The starting design was a 69-residue minibinder that laid two helices against a largely loop-built surface of a bacterial peptidase. The structures and binding effects described here were all computed, and none was measured.

Target: MKTLILTSSGKLITSNKLDYFLPKPISESKILYVTTASNKIPDTSIIEKQKQIMSKLNYIYTEYDITNKSKEELKKVLSEQDIVYVEGGNTFYLLKSVRESGFDEILKEFIPKGLVYIGTSAGSYIASPSIITASWAKDGFDRCGVTDFKAMGLVPFLMQVHYVTGIKKMLEGKVKDLDLPLHVLNDDQAIVVKGETIQLIGGGEEIIM

Starting design: MSEEDQEALDLEKWQAYESLRKEAQAELKRRVAAAGGGEEATERIGDELKKKYYALQQERVRELEAKYQ

The predicted pose of the binder on its target:
């Protein structure tokens, strides 16, 4: 049974709100912390803060960069993990690295076997069938040569993260042209996918477009 | 700051990001074409424009935040 947790910010991942959905407590899980998306951002302070929090909570994690990795290397490292946690950053650079390494193919093999996928920001976008909604974000101009937005397709819906109320009308205008369902999250929310079940968790009301 | 002011600030920031994104993409397209195209030119020019447009974004956001103080 597949398990994915798709978040807007990293807050929920270092909370005690996820253990209910996991095969075992997150602090007892072996986490591959994939920071590839941060290779192409100008300020990595939020990544460093997340690592400090995870270390303080005694999470068992290994920082990993999928850039230039082979499928064989990816199979080996992922076979040792309970969770793959894909961090935010530049979604287009992440997609490029996913395609060049075959990361998406390896995840499609391992997730059905019990590997848990956790995504934050770019890591949530990349799990969708397309990263078109990331092209609307403030860093959507820095596309790293990517023109085809087809992504990993681990879930059948699109994601929009970092929602704030002031952009509702603008976002509604863009959503009308989408051909797939959209889940919109503020920074206190996540989508949990377990098998066929899709569930919103976190603070605030469900955001409907 | 009022809820109304925060929503207006959010909207103006988003509009500024969209405007700058469109400017950056248009500039990238022109400069890559002038350089003969290709993945190398796209990545090199994109990295240069990233620095420029992050600075422009920060400047525009500071101006907008000051407007709502």
């Amino acid at each position: 049974m597949k398990t994915l947790i798709l978040t807007s910010s990293g807050k929920l991942i270092t909370s005690n709100k996820l253990d209910y959905f996991l095969p075992k407590p997150i602090s007892e899980s072996k986490i591959l912390y994939v920071t590839t998306a941060s290779n192409k951002i100008p300020d990595t302070s939020i990544i460093e803060k997340q690592k400090q929090i995870m270390s303080k909570l005694n999470y068992i994690y290994t920082e990993y960069d999928i850039t230039n990795k082979s499928k064989e290397e990816l199979k080996k490292v992922l076979s040792e993990q309970d969770i793959v946690y894909v961090e935010g950053g530049n979604t287009f650079y992440l997609l490029k690295s996913v395609r060049e390494s075959g990361f998406d193919e390896i995840l499609k093999e391992f997730i059905p076997k019990g590997l848990v996928y956790i995504g934050t920001s770019a890591g949530s976008y990349i799990a969708s069938p397309s990263i078109i909604t990331a092209s609307w974000a403030k860093d959507g101009f820095d596309r790293c040569g990517v023109t085809d937005f087809k992504a990993m397709g681990l879930v059948p819906f699109l994601m929009q993260v970092h929602y704030v109320t002031g952009i509702k009308k603008m976002l509604e205008g863009k959503v009308k042209d989408l051909d797939l369902p959209l889940h919109v999250l503020n920074d206190d929310q996540a989508i949990v996918v377990k098998g066929e079940t899709i569930q919103l968790i976190g603070g605030g009301e469900e955001i409907i477009m | 700051m009022s809820e109304e002011d925060q929503e207006a600030l959010d909207l103006e920031k988003w509009q500024a990001y969209e405007s700058l994104r469109k400017e950056a993409q248009a500039e990238l397209k022109r400069r890559v074409a002038a350089a003969g195209g290709g993945e190398e030119a796209t990545e090199r020019i994109g990295d240069e424009l990233k620095k420029k447009y992050y600075a422009l974004q920060q400047e525009r956001v500071r101006e907008l935040e000051a407007k709502y103080q």

The binder's first helix ran from the target's Val164–Met170 stretch to its Phe141 loop. The second met that loop too, along with the target's Lys40, Pro42 and Lys96. Each mutant carried binder swaps made on the working design, the best up to that point.

The first mutant was Glu39Thr/Asp47Glu, at residues that formed salt bridges with the target's Lys96 and Lys40, respectively. Set against the starting design, it was a weaker predicted binder. Thr39 made no lasting contact and Glu47 only grazed Lys40, so the lost charge pairs were the likely cost.

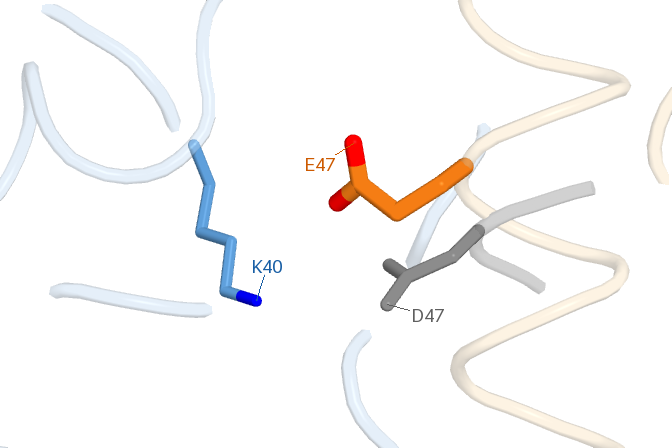
Asp47Glu beside the target's Lys40, with the old side chain gray, the new one orange and target residues blue. The close-ups each come from a single predicted structure, whose polar contacts are dashed; the text follows the consensus of the predictions, so the two can differ.

Glu18Trp/Gln57Val replaced a salt bridge to the target's Lys174 and a hydrogen bond to its Lys138 backbone. Predicted affinity worsened sharply. No reliable pose emerged, perhaps because neither new side chain could reproduce those polar links.

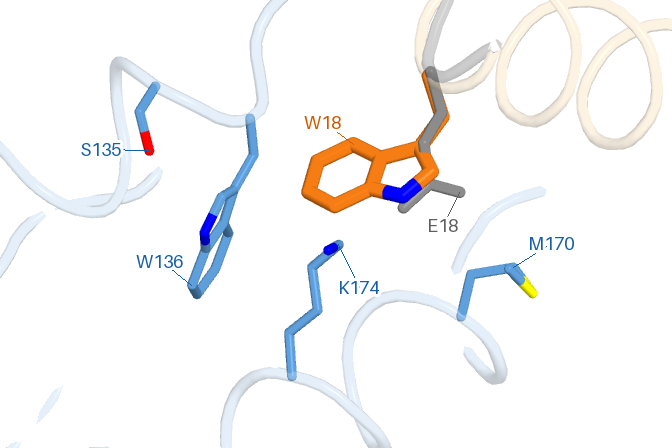
Glu18Trp overlaid on the earlier pose, near the target's Trp136, Met170 and Lys174.

Tyr17Asp/Tyr54Leu changed two rings that rested on the target's Lys138 and Pro42, respectively. The prediction was a large regression from the working design. The binder could not be placed with confidence, possibly for want of broad aromatic packing surfaces.

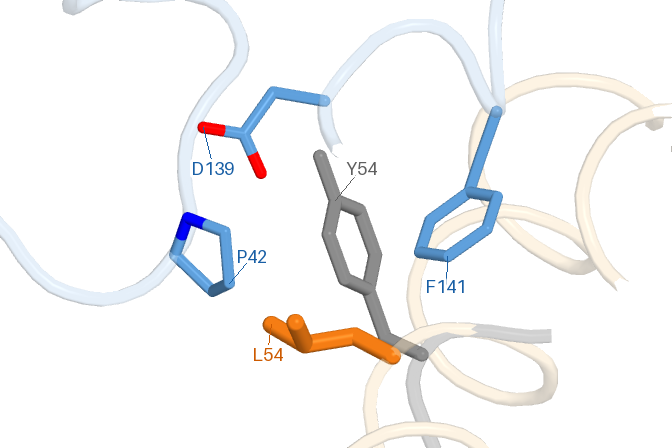
Tyr54Leu with the target's Pro42, Asp139 and Phe141.

Glu18Ser/Ala24Met altered the partner of the target's Lys174 and a small residue lying against its Phe141. According to the prediction, this made the binder much worse at holding the target, and its position was uncertain. Both mutants lacking Glu18 had fared badly, suggesting that its charge mattered, though methionine may also have crowded Phe141.

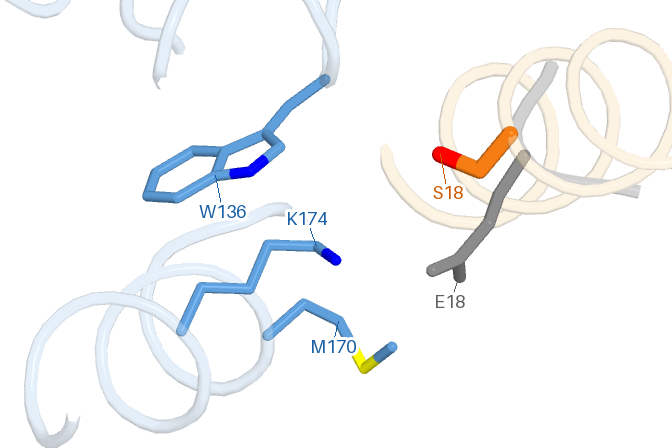
Glu18Ser overlaid on the earlier pose, near the target's Trp136, Met170 and Lys174.

Leu11Val/Trp14Ile changed two residues that leaned on the target's Met170, with Trp14 also covering Ile167. Predicted binding went down steeply, with no dependable pose. The smaller, β-branched replacements may have covered this hydrophobic patch poorly and suited the helix less well.

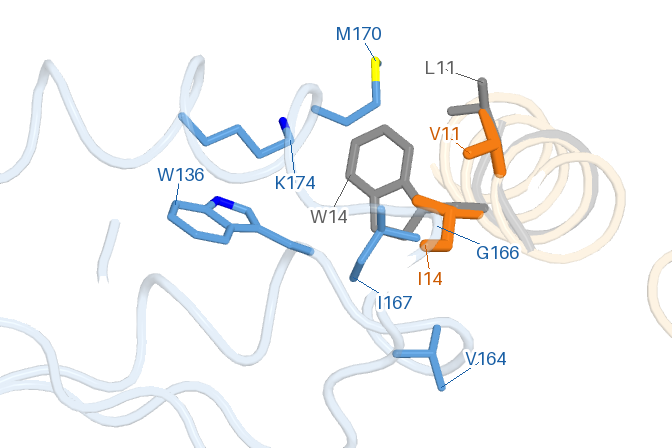
Leu11Val/Trp14Ile overlaid on the earlier pose, by the target's Trp136, Ile167 and Met170.

In Asp10Lys/Tyr17Lys, the old residues lay against the target's Val164 and Gly166, and its Lys138, respectively. The mutant was a far weaker predicted binder and found no convincing placement. Added positive charge plausibly suited this lysine-rich surface badly, and the Tyr17 ring was again missing.

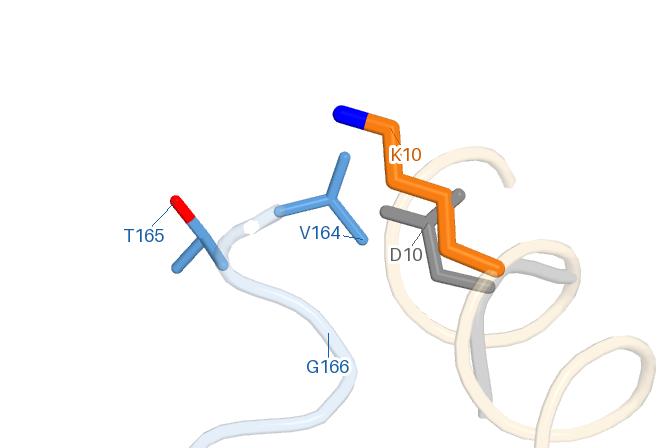
Asp10Lys overlaid on the earlier pose, beside the target's Val164, Thr165 and Gly166.

Glu7Pro/Leu49Phe swapped one residue packed against the target's Thr165 and Gly166 and another that brushed its Phe141. Computed affinity worsened. Pro7 only skimmed its neighbours, binder Asp10 left Gly166, and Phe49 got no better hold on Phe141. Proline may have disturbed the start of the first helix.

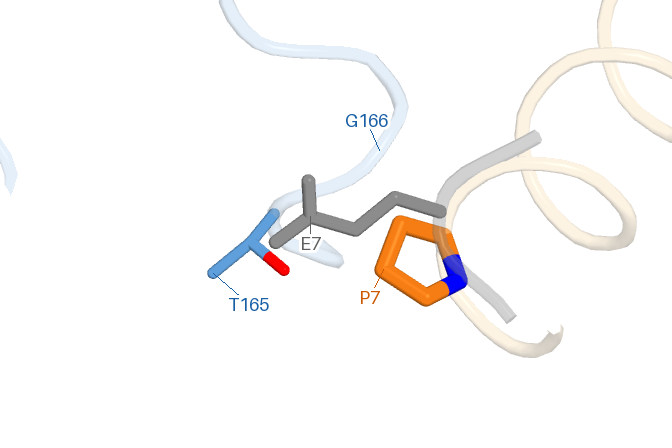
Glu7Pro next to the target's Thr165 and Gly166.

Trp14Pro/Glu43Leu replaced the ring over the target's Ile167 and Met170 and an acid at the fringe of its Lys96. This was a predicted step back. The pose shifted, with Pro14 keeping only Met170 and Leu43 grazing the target's Arg143 and Cys144. Lost hydrophobic cover and a proline within the helix were both plausible causes.

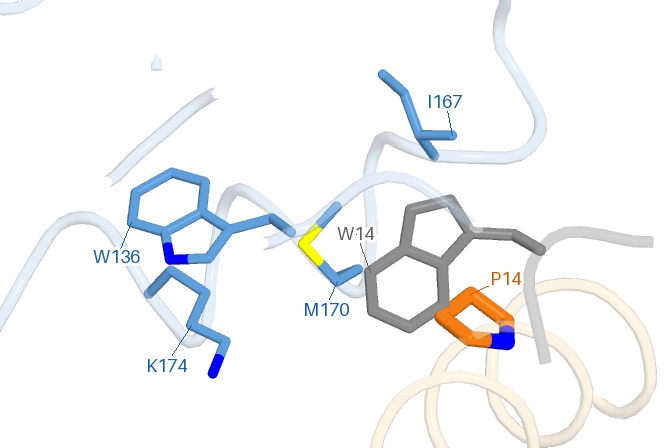
Trp14Pro among the target's Trp136, Ile167, Met170 and Lys174.

Asp10Trp/Gln25His changed the contact with the target's Val164 and Gly166, plus a glutamine that hydrogen-bonded to its Phe141 backbone and packed against Phe141 and Arg143. The prediction made the binder much worse at holding the target. No trustworthy pose remained to explain why, though tryptophan may have been too bulky beside the loop.

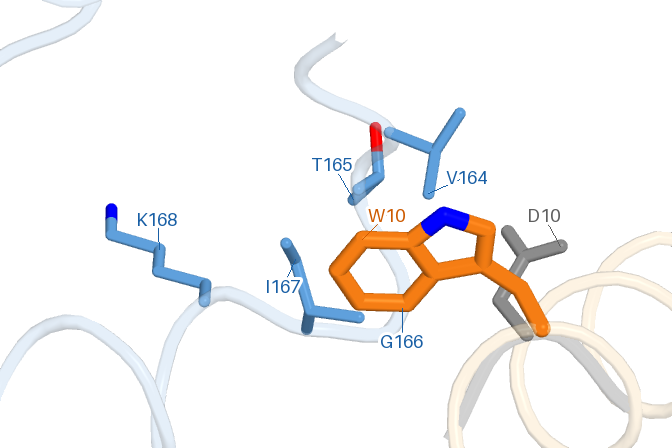
Asp10Trp overlaid on the earlier pose, along the target's Val164 to Lys168.

Lys51Ala/Glu59Gln involved two second-helix residues with no persistent target contact. Predicted binding went up, and the mutant became the working design. Neither new residue engaged the target. Binder Tyr54 picked up the target's Asp139 while binder Glu39 lost its salt bridge, so the contacts did not explain the gain.

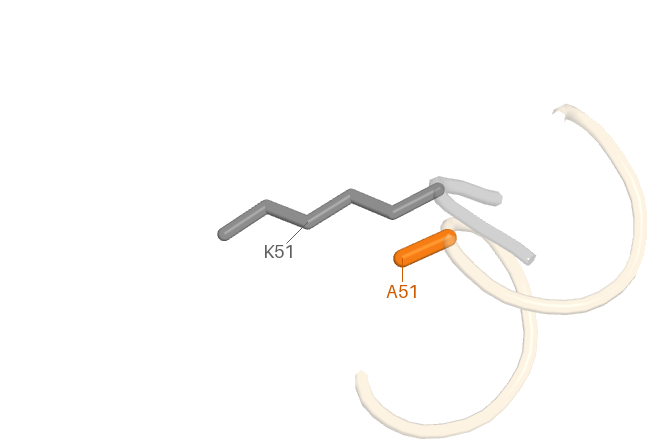
Lys51Ala, with no target residue near enough to draw.

Gln25Ser/Lys50Glu replaced a glutamine touching the target's Phe141 backbone and Arg143, and a lysine paired with its Asp142. The mutant was a stronger predicted binder and was carried forward. In a shifted pose, Glu50 formed a salt bridge with the target's Arg143, hydrogen-bonded to Asn90 and packed against Pro42 and Phe141. Ser25 made little contact, but binder Leu28 settled onto Phe141 and Arg143, and Glu39 regained its salt bridge. The charge reversal probably helped, although the smaller serine may have allowed the shift.

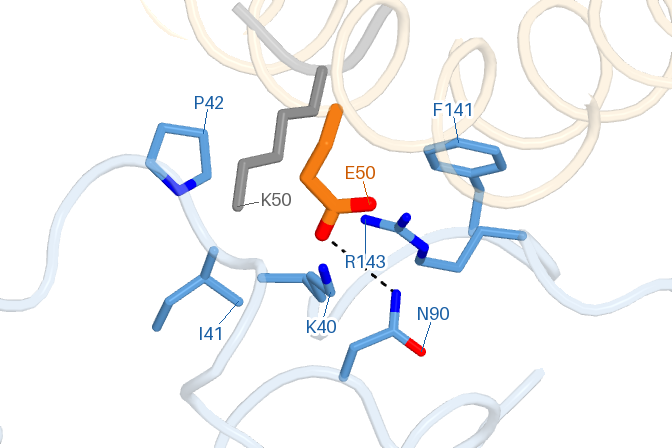
Lys50Glu with the old binder overlaid on the new pose, among the target's Pro42, Asn90, Phe141 and Arg143.

Gly46Ala/Glu50Ile changed that new glutamate and a glycine lying loosely by the target's Phe141 and Arg143. Predicted affinity fell a long way, and the mutant was dropped. Ala46 met the target's Asp142, while Ile50 kept the packing on Pro42 and Phe141 but lost both polar links. Binder Glu18 also lost its salt bridge. Packing alone seemed insufficient at position 50.

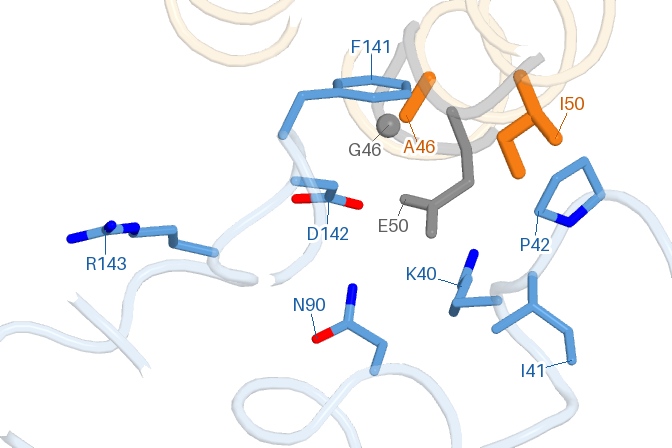
Gly46Ala/Glu50Ile near the target's Pro42, Asn90, Asp142 and Arg143.

In Leu11Val/Leu28Met, Leu11 had been only lightly touching the target's Gly166, Ile167 and Met170, while Leu28 sat against its Phe141 and Arg143. The result was a predicted regression from the working design. Met28 kept the same partners and Val11 slipped away from Ile167. Contacts explained little, though valine's weaker helix preference may have counted in both mutants carrying Val11.

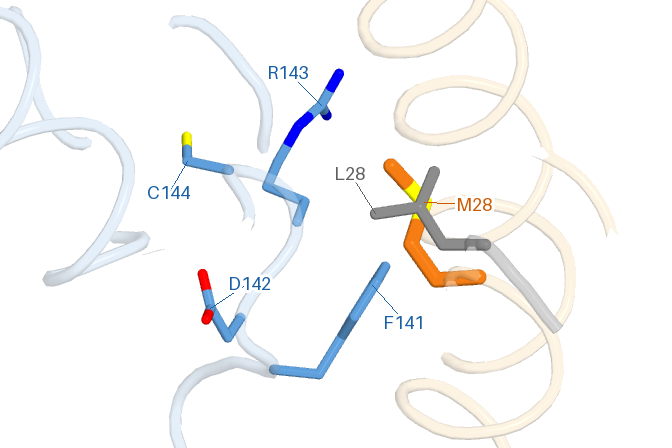
Leu28Met against the target's Phe141 to Cys144 loop.

Asp10Glu/Arg21Asn changed an acid resting on the target's Val164 and an arginine that hydrogen-bonded to its backbone from Ser135 to Ala137 and packed on Ala137, Gly140 and Phe141. According to the prediction, the binder held the target better, and this became the working design. Glu10 added a hydrogen bond to the target's Gly166 backbone, and Asn21 bonded to the backbone of Ala137 and Lys138. Binder Trp14 gained a bond to the target's Trp136 backbone and packing on Gln160, and binder Gln57 bonded to Lys138 again. Glutamate's longer reach and room freed by the arginine could both have contributed.

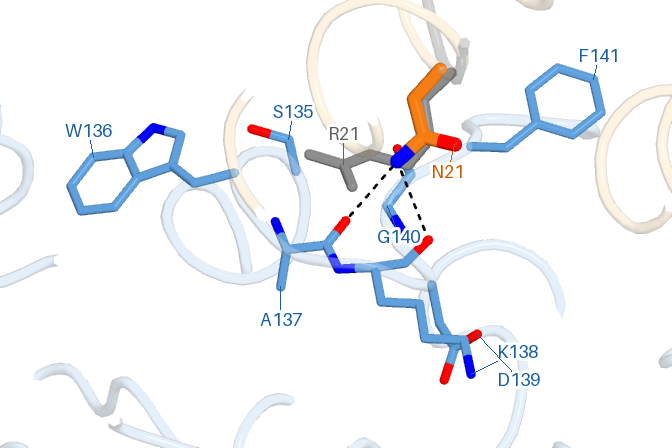
Arg21Asn along the target's Ser135 to Phe141 segment.

Gly46Ala/Ala51Val enlarged two residues in faint contact with the target, Gly46 at Phe141 and Arg143, and Ala51 at Pro42. Predicted binding stayed about level, so the working design was kept. Ala46 packed against Arg143 and Val51 stayed peripheral, while binder Glu50 lost Asn90 and Phe141 but kept its salt bridge. Since Ala46 was tolerated here, the earlier drop with Gly46Ala/Glu50Ile probably came from losing that charge pair.

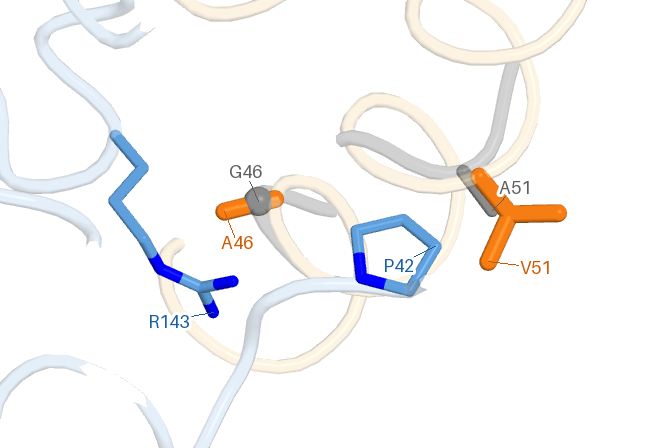
Gly46Ala/Ala51Val beside the target's Pro42 and Arg143.

The best design overall carried Asp10Glu/Arg21Asn/Gln25Ser/Lys50Glu/Lys51Ala/Glu59Gln. It was predicted to bind far better than the start, with a confidently modelled interface.

Final design: MSEEDQEALELEKWQAYESLNKEASAELKRRVAAAGGGEEATERIGDELEAKYYALQQQRVRELEAKYQ

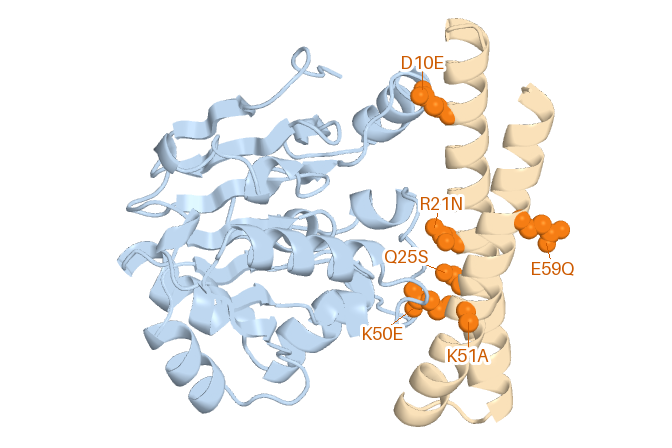
The final complex, with the target pale blue, the binder pale orange and the changed side chains as orange spheres.

Because swaps came in pairs, the lessons for single positions remained inferences. The predictions favored acids facing the target's basic residues: binder Glu50 at Arg143, Glu18 at Lys174, Glu39 at Lys96, and Glu43 and Asp47 at Lys40. They favored binder Trp14 over the target's Ile167 and Met170, tyrosines at 17 and 54 against its Lys138 and Pro42, and Ala24, Leu28 and Leu49 around its Phe141. Exposed target backbone was best met by hydrogen-bonding side chains, namely binder Glu10, Asn21 and Gln57. The predictions disfavored mutants that put proline or β-branched residues in the first helix, placed lysine or tryptophan at position 10, removed the contacting rings, or traded the acids at 18 and 50 for uncharged side chains.